Substitutions in a nanobody designed against a RelE/ParE family toxin

A binder at this site had to fit a helical surface on which charged and nonpolar side chains lay close together. Covering nonpolar groups can favor association, but covering a charge costs hydration unless a partner is supplied. The target was a bacterial RelE/ParE family toxin from a type II toxin-antitoxin system, and the binder was a 114-residue nanobody. All structures and outcomes here were computed predictions, unverified by experiment.

Target sequence: MFCIFTAQAETDLESIADYIALDNPARALSFVQEIRERCRHIAHAPRGYPLAPEYGEDIRKLPFGNYLILYTLQADDIVILHIPHSARDLPVHS

Starting nanobody: QVQLVESGGGLVQAGGSLRLSCAASGSTVSTYSIGWYRQAPGKQRELVAAIFRRGLILYADSVKGRFTLSRDNAKNTVYLQMNSLKPEDTAVYYCNVITESEYWGQGTQVTVSS

Here is the predicted structure of the unmutated complex.
């Protein structure tokens, strides 16, 4: 089972690095690698994380720090769709 | 997709200099944050220097003042200028996008003799 980052998810990682690097460049590097490592561990329990219908059908969410890792399952692969910041990038709530 | 190729390694005497190149193709290098890493035999891979896409540069404490990272957008290349080399700088050097953790190139060998 492979963990595949979409183009949007790759862009999100670069944006996370840019944001953290404003104050702590070393932490920017370590944090994006920690996100990658957490995403690889989804394979141990691909359906073990909650569905997130506010983000779309068959999307699951995995919290990591102040971010949400949004993914779906496609055949034998884990597809990382978006990594929004929980305070800045969340969809509008009622 | 960006492809990165390392070059410029070799054998050099202590106190000498080398310039490593990280040549990008398939995409513009300035849209990525690029790091140089090194791995000595029996040791874990470690960060040497990184240039963020907005231009901020970070150096490991062990190389600060001796190594200079730069980006040449016209040549689509990131350079690591290594001066005052020491035997403990001997390693295989890799460049990669800082958000990448799984796929690595062949690297370029740097060997510093005393």
């Amino acid at each position: 089972m492979f963990c595949i980052f979409t183009a949007q998810a790759e862009t999100d990682l670069e944006s996370i690095a840019d944001y953290i690097a404003l104050d702590n460049p070393a932490r920017a590097l370590s944090f994006v690698q920690e996100i990658r490592e957490r995403c690889r561990h989804i394979a141990h329990a691909p359906r073990g994380y909650p569905l997130a219908p506010e983000y779309g059908e068959d999307i699951r969410k995995l919290p990591f720090g102040n971010y949400l890792i949004l993914y779906t399952l496609q055949a034998d692969d884990i597809v990382i769709l978006h990594i929004p910041h929980s305070a800045r990038d969340l969809p509008v709530h009622s | 997709q960006v492809q990165l190729v390392e070059s410029g390694g070799g054998l050099v005497q202590a106190g000498g200099s080398l310039r490593l190149s990280c040549a990008a193709s398939g995409s513009t290098v300035s849209t990525y944050s690029i790091g140089w890493y090194r791995q000595a035999p029996g040791k874990q891979r470690e960060l040497v220097a990184a240039i963020f896409r907005r231009g901020l540069i970070l150096y490991a404490d062990s190389v600060k003042g001796r190594f200079t990272l730069s980006r040449d957008n016209a040549k689509n290349t990131v350079y690591l200028q290594m001066n005052s080399l020491k035997p403990e700088d001997t390693a295989v050097y890799y460049c990669n996008v800082i958000t990448e953790s799984e796929y690595w190139g062949q690297g370029t060998q740097v060997t510093v003799s005393s």

Residues were numbered sequentially along each chain, without an antibody numbering scheme. Each trial made a substitution in the baseline, the best design up to that point. The starting design could not be placed reliably on the target.

Looking at Arg54 to Ile in the binder's CDR2 loop, the predicted binding verdict was favorable. The complex now had a credible arrangement, with Ile54 against target Asp18 and Leu22. A compact hydrocarbon probably suited the leucine better than a long, charged arginine did. This became the baseline.

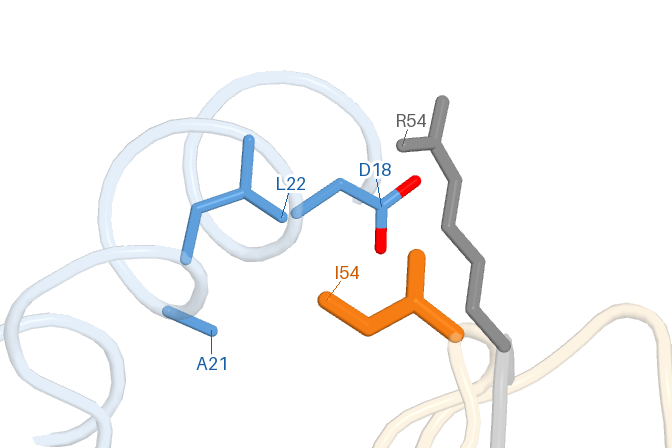
Arg54 to Ile near target Asp18, Ala21 and Leu22, with the old side chain gray, the new one orange and target residues blue. Dashes in these pictures mark polar contacts in a single prediction; only those that persist from model to model count as bonds in the text.

With Tyr32 to Arg in CDR1, the binder was predicted to bind about the same. The tyrosine had only grazed target Glu14, whereas arginine formed a salt bridge with it. The cost of dehydrating both charges may have offset their attraction. Tyr32 stayed.

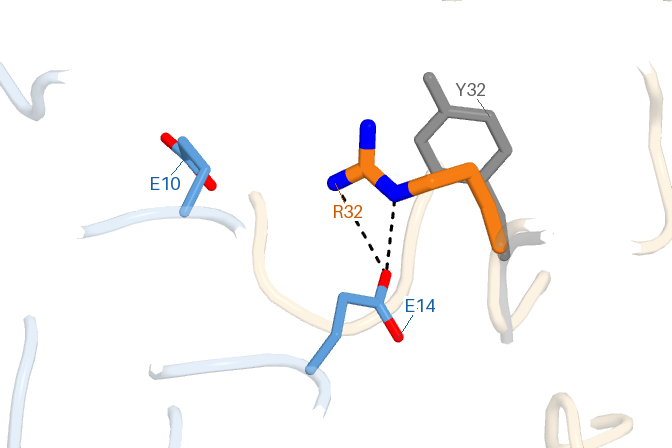
Tyr32 to Arg near target Glu10 and Glu14.

There was reason to expect that Ile54 to Tyr made binding weaker. Isoleucine had rested against target Asp18 and Leu22, but tyrosine left the complex uncertain. Like the original arginine, it may have been too long or too polar for that spot. Ile54 was kept.

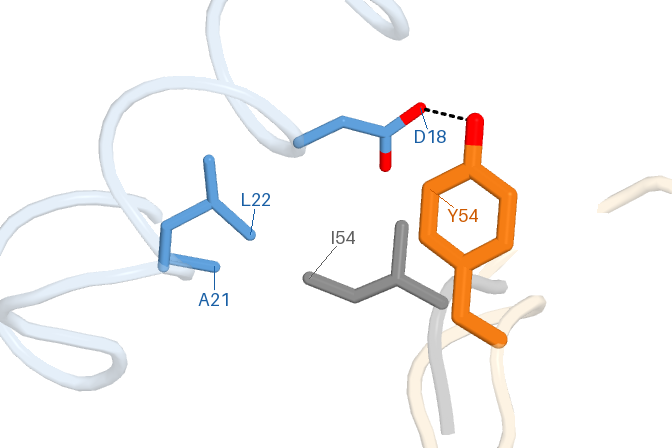
Ile54 to Tyr near target Asp18, Ala21 and Leu22.

For Ile98 to Ser in CDR3, the predicted verdict was strongly unfavorable. Ile98 had touched target Leu29 while its backbone hydrogen-bonded to target Gln33. The variant had no dependable placement and was dropped. Small, polar serine presumably could not replace the hydrophobic contact.

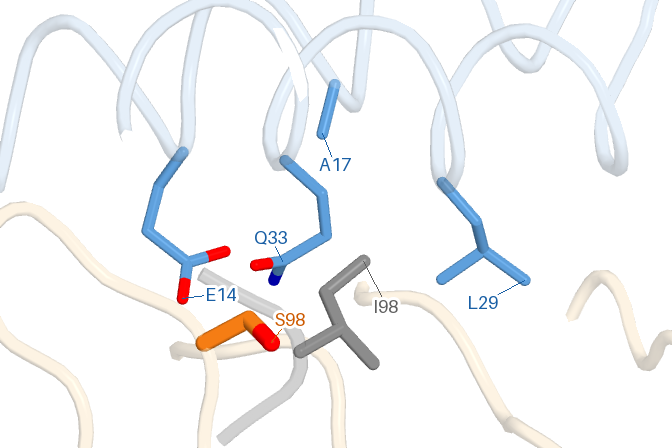
Ile98 to Ser, laid onto the earlier design's pose, near target Glu14, Ala17, Leu29 and Gln33.

With Ser33 to Tyr in CDR1, modelled binding was far worse. Ser33 had hydrogen-bonded to target Glu14 through both backbone and side chain. Tyrosine gave no trustworthy complex, perhaps because so close an approach left no room for a ring. Serine stayed.

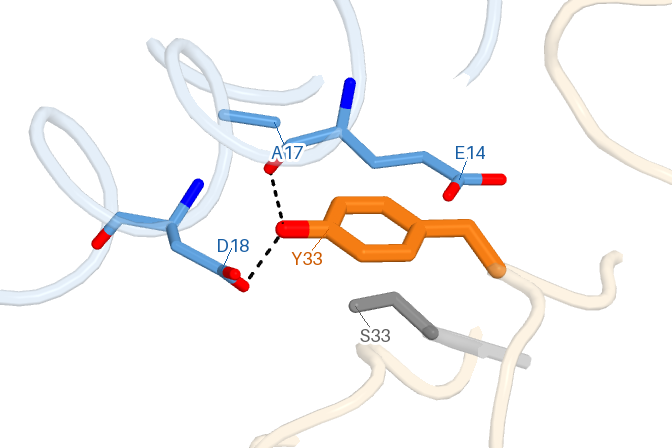
Ser33 to Tyr near target Glu14, Ala17 and Asp18.

Phe52 to Leu in CDR2 was expected to make binding much weaker. The phenyl ring had covered target Ala21, Pro25, Ala28 and Leu29, and without it the binder's position was unresolved. Leucine, although hydrophobic, probably lacked the breadth to span that patch, and it was discarded.

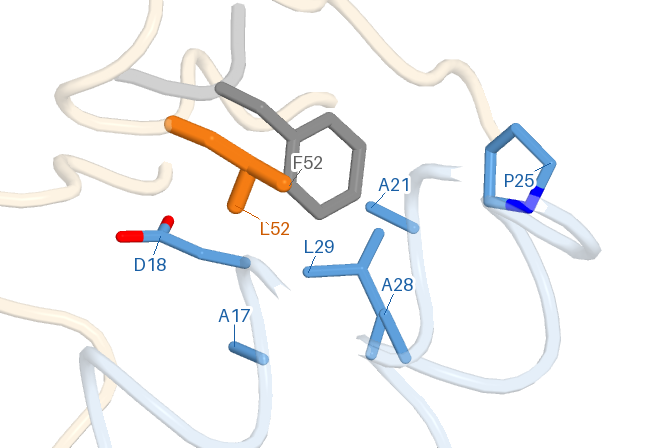
Phe52 to Leu near target Ala21, Pro25, Ala28 and Leu29.

Looking at Ile98 to Tyr, the computed verdict was strongly unfavorable. The contacts with target Leu29 and Gln33 gave way to an uncertain complex. Together with the serine result, this suggested a space that tolerated neither a small polar group nor a bulky ring. The baseline stood.

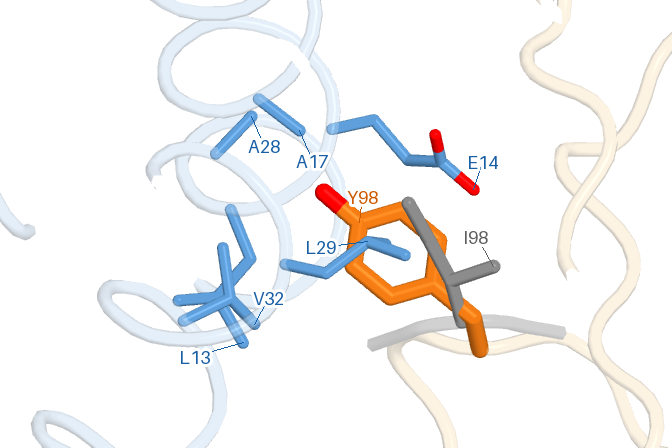
Ile98 to Tyr near target Leu13, Ala17, Leu29 and Val32.

With Ile98 to Leu, the binder was predicted to bind worse. Even this isomer, which could in principle have met target Leu29 as isoleucine did, yielded no reliable placement. Isoleucine branches at the beta carbon, nearer the backbone, so shape seemed to matter beyond hydrophobicity. Ile98 remained.

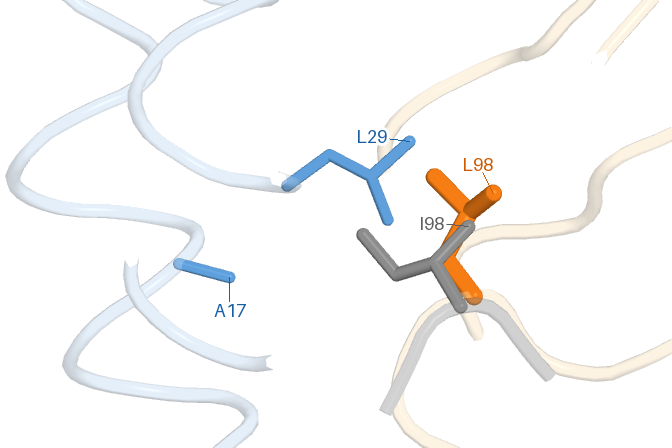
Ile98 to Leu near target Ala17 and Leu29.

There was reason to expect that Glu100 to Asn in CDR3 made binding stronger. Glu100 had made a backbone hydrogen bond to target Gln33, while Asn100 hydrogen-bonded to target Glu10 and lay against target Arg36. Elsewhere, binder Phe52 reached target Ala17 and binder Thr99 gained a hydrogen bond to target Glu14, although binder Ser101 lost one to target Arg40. Removing a negative charge near the target's glutamates may have let the loop settle better. This became the baseline.

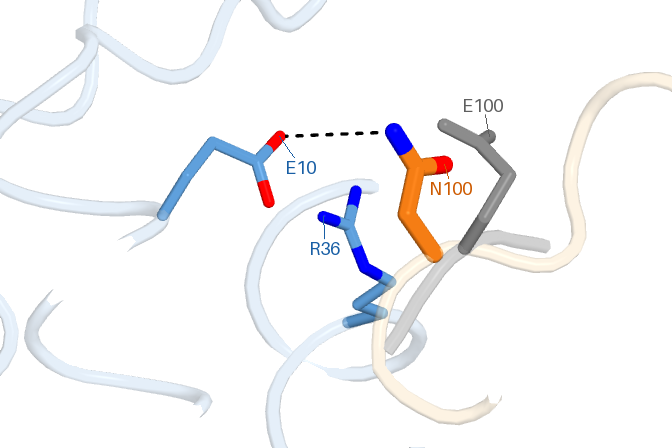
Glu100 to Asn near target Glu10 and Arg36.

For Ile98 to Leu on the new baseline, the predicted verdict was strongly unfavorable. Isoleucine had still leaned on target Leu29, and leucine again left the complex undefined. The apparent shape requirement had survived the nearby substitution, and Ile98 was kept.

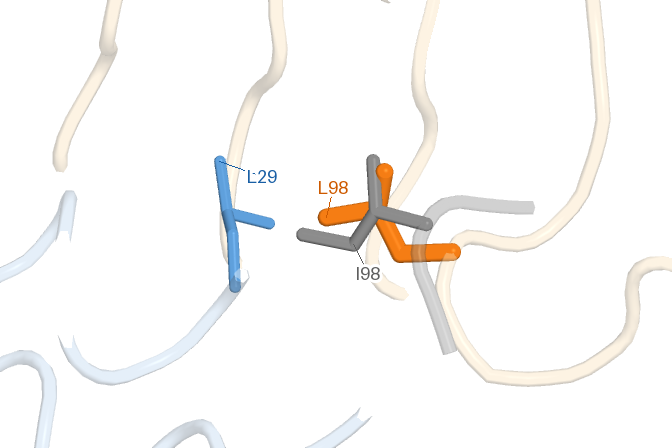
Ile98 to Leu near target Leu29.

With Phe52 to Leu on this baseline, modelled binding was far worse. The ring's footprint now included target Ala17 along with Ala21, Pro25, Ala28 and Leu29. Leucine again gave no credible arrangement, consistent with a need for a broad side chain, and was set aside.

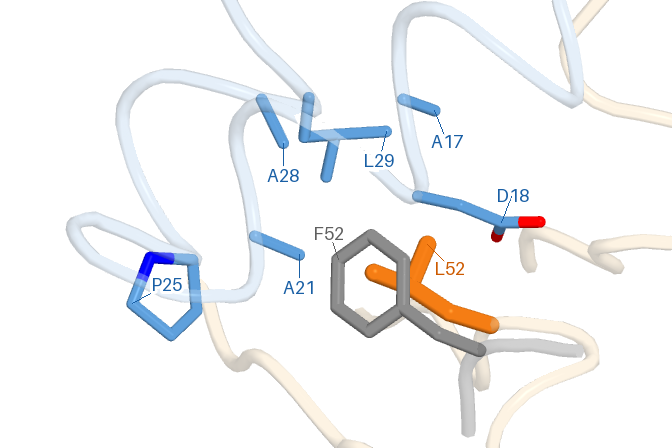
Phe52 to Leu near target Ala17, Ala21, Pro25, Ala28 and Leu29.

Phe52 to Met was expected to make binding much weaker. Methionine had more reach than leucine, yet this variant could not be positioned with confidence either. A thin, flexible chain was probably a poor substitute for a rigid ring over the same nonpolar patch. Phe52 stayed.

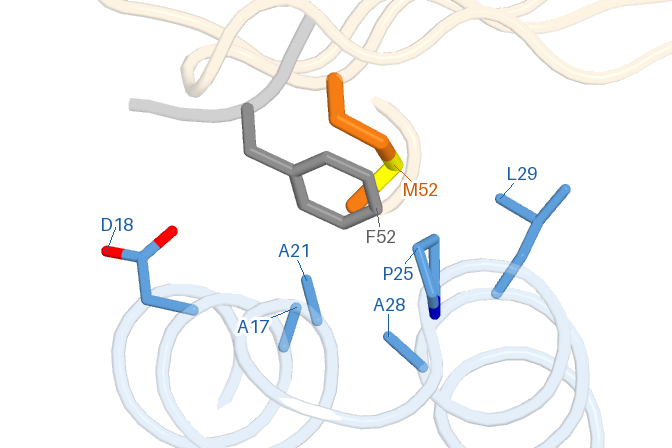
Phe52 to Met near target Ala17, Ala21, Pro25, Ala28 and Leu29.

Looking at Thr99 to Ser in CDR3, the computed verdict was strongly unfavorable. Thr99 had nestled against target Leu13, Glu14 and Val32, hydrogen-bonding to Glu14 and, through its backbone, to target Arg36. Serine retained the hydroxyl, but the complex became uncertain. The missing methyl group had likely supplied packing or held the hydroxyl in place. Threonine was retained.

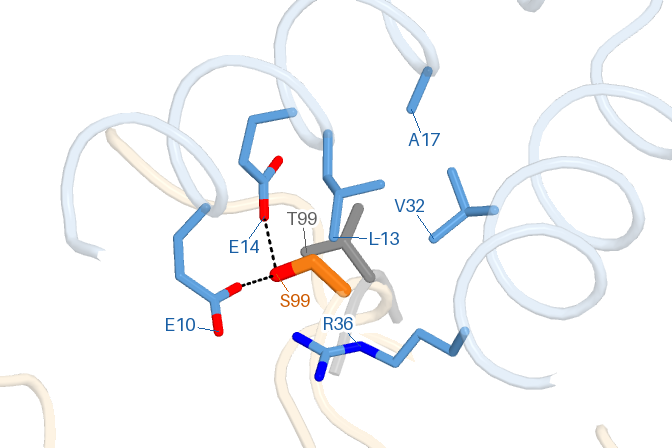
Thr99 to Ser near target Leu13, Glu14, Val32 and Arg36.

With Leu56 to Ile in CDR2, the binder was predicted to bind far better. Leucine had met only target Ala21, whereas isoleucine also reached target Leu22 and Pro25. Moving the branch toward the backbone apparently fitted the side chain more closely to the end of that helix. This became the baseline.

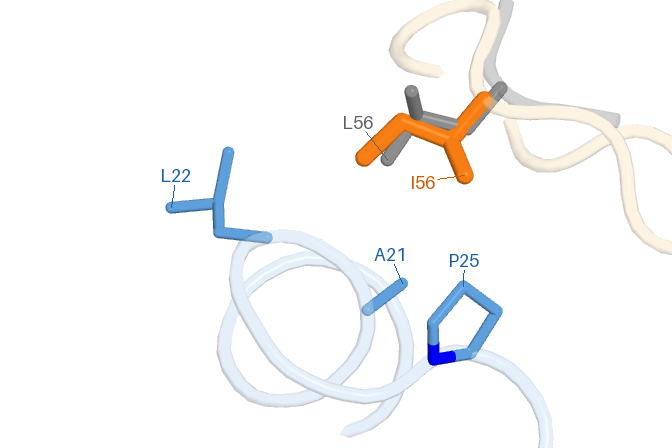
Leu56 to Ile near target Ala21, Leu22 and Pro25.

There was reason to expect that Phe52 to Met, on this baseline, made binding much weaker. Methionine kept target Ala17 and Ala21 but lost Pro25, Ala28 and Leu29. Binder Ile56, Leu58 and Thr99 also lost their respective links to target Leu22, Ala26 and Glu14 (the last a hydrogen bond), while binder Ile98 gained a backbone hydrogen bond to target Gln33. The ring thus seemed to help seat the wider interface, and it stayed.

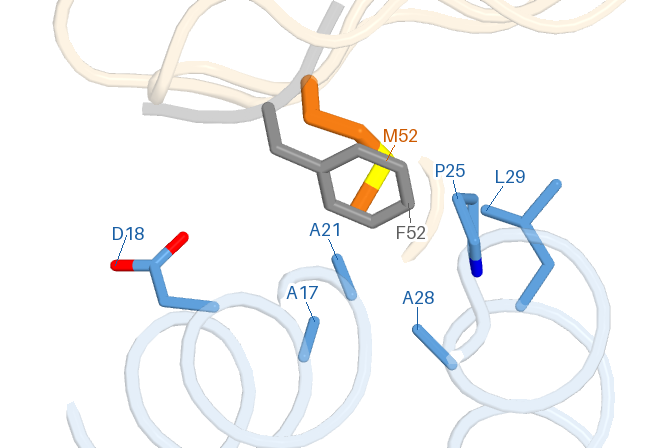
Phe52 to Met near target Ala17, Ala21, Pro25, Ala28 and Leu29.

For Phe52 to Tyr, the predicted verdict was neutral. Tyrosine still covered target Ala17, Ala21, Pro25 and Ala28, and traded packing against Leu29 for hydrogen bonds to the backbone of Pro25 and Leu29. Binder Arg53 gained a backbone hydrogen bond to target Asp18. The new bonds may only have repaid the cost of burying a hydroxyl. The baseline kept phenylalanine.

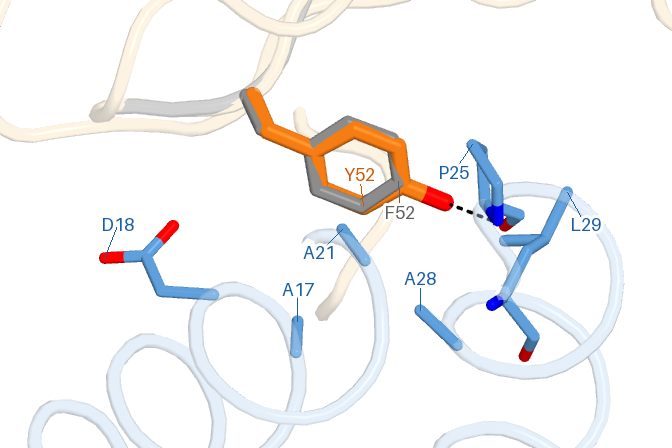
Phe52 to Tyr near target Ala17, Ala21, Pro25, Ala28 and Leu29.

With Ser33 to Gly, modelled binding was better. Glycine kept the backbone hydrogen bond to target Glu14 but gave up the side-chain one, and binder Asn100 lost its bond to target Glu10. These losses did not explain the gain, although relief of crowding would also fit the tyrosine result. This became the baseline.

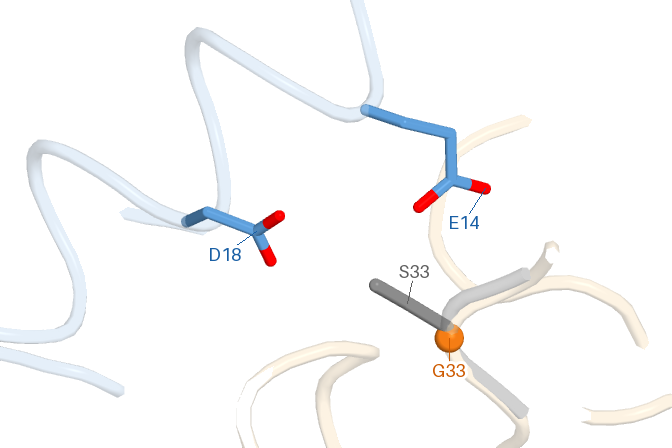
Ser33 to Gly near target Glu14 and Asp18.

Ser101 to Leu in CDR3 was expected to make binding stronger. Serine had by then no persistent contact with the target, and leucine merely brushed target Gln33. So slight a contact did not account for the improvement. The substitution was carried forward.

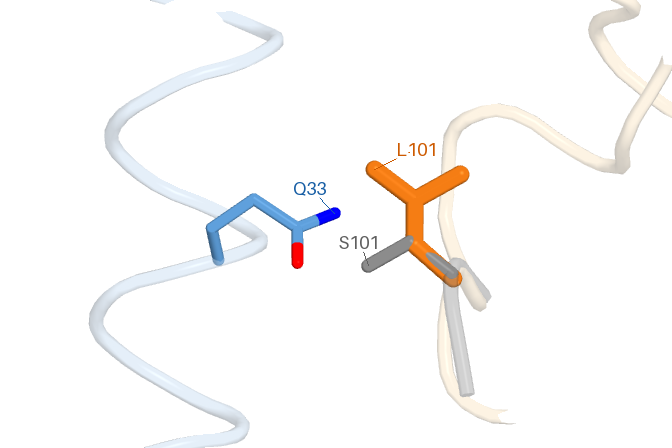
Ser101 to Leu near target Gln33.

Looking at Ile56 to Val, the computed binding verdict was neutral. Valine kept target Pro25 but no longer reached Ala21 or Leu22. Since both residues are beta-branched and leucine is not, branching may have mattered more than the extent of contact. Ile56 stayed.

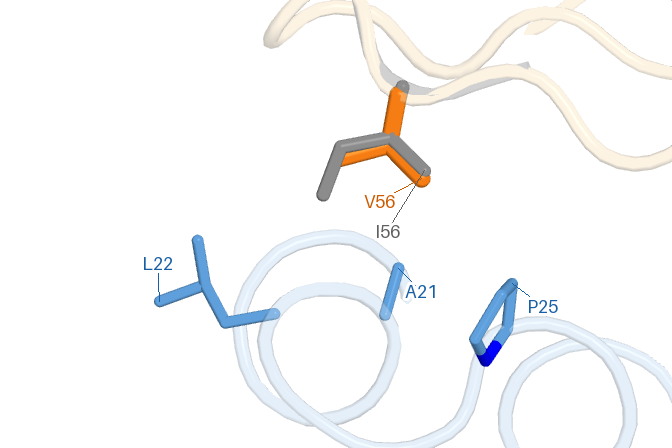
Ile56 to Val near target Ala21, Leu22 and Pro25.

The best design overall carried Ser33 to Gly, Arg54 to Ile, Leu56 to Ile, Glu100 to Asn and Ser101 to Leu. It was predicted to bind far better than the start, with a confidently modelled interface.

Final nanobody: QVQLVESGGGLVQAGGSLRLSCAASGSTVSTYGIGWYRQAPGKQRELVAAIFRIGIILYADSVKGRFTLSRDNAKNTVYLQMNSLKPEDTAVYYCNVITNLEYWGQGTQVTVSS

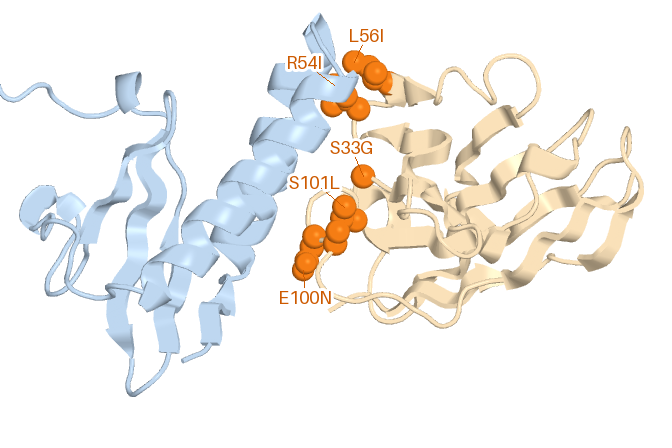
The whole final complex, with the target pale blue, the binder pale orange and side chains that differ from the start as orange spheres.

The predictions favored closely fitted cover for the target's nonpolar patch. That meant an aromatic ring, Phe or Tyr, at binder position 52 over target Ala17, Ala21, Pro25 and Ala28, surrounded by beta-branched binder residues: Ile54 at target Leu22, Ile or Val56 at Pro25, and Ile98 at Leu29. Binder Leu47 and Leu58 also touched this patch, and binder Arg53 formed a salt bridge with target Asp18, but none of these was varied.

Around target Glu14, the predictions favored Thr at binder position 99, offering both hydroxyl and methyl, and Gly at 33, offering a backbone hydrogen bond without bulk. They also preferred neutral Asn to Glu at 100 and, for unclear reasons, Leu to Ser at 101. They disfavored Leu or Met at 52, Arg or Tyr at 54, Leu at 56, Ser, Tyr or Leu at 98, Tyr at 33 and Ser at 99. An added salt bridge or hydrogen bond did not by itself ensure a predicted gain, while side-chain shape repeatedly appeared decisive.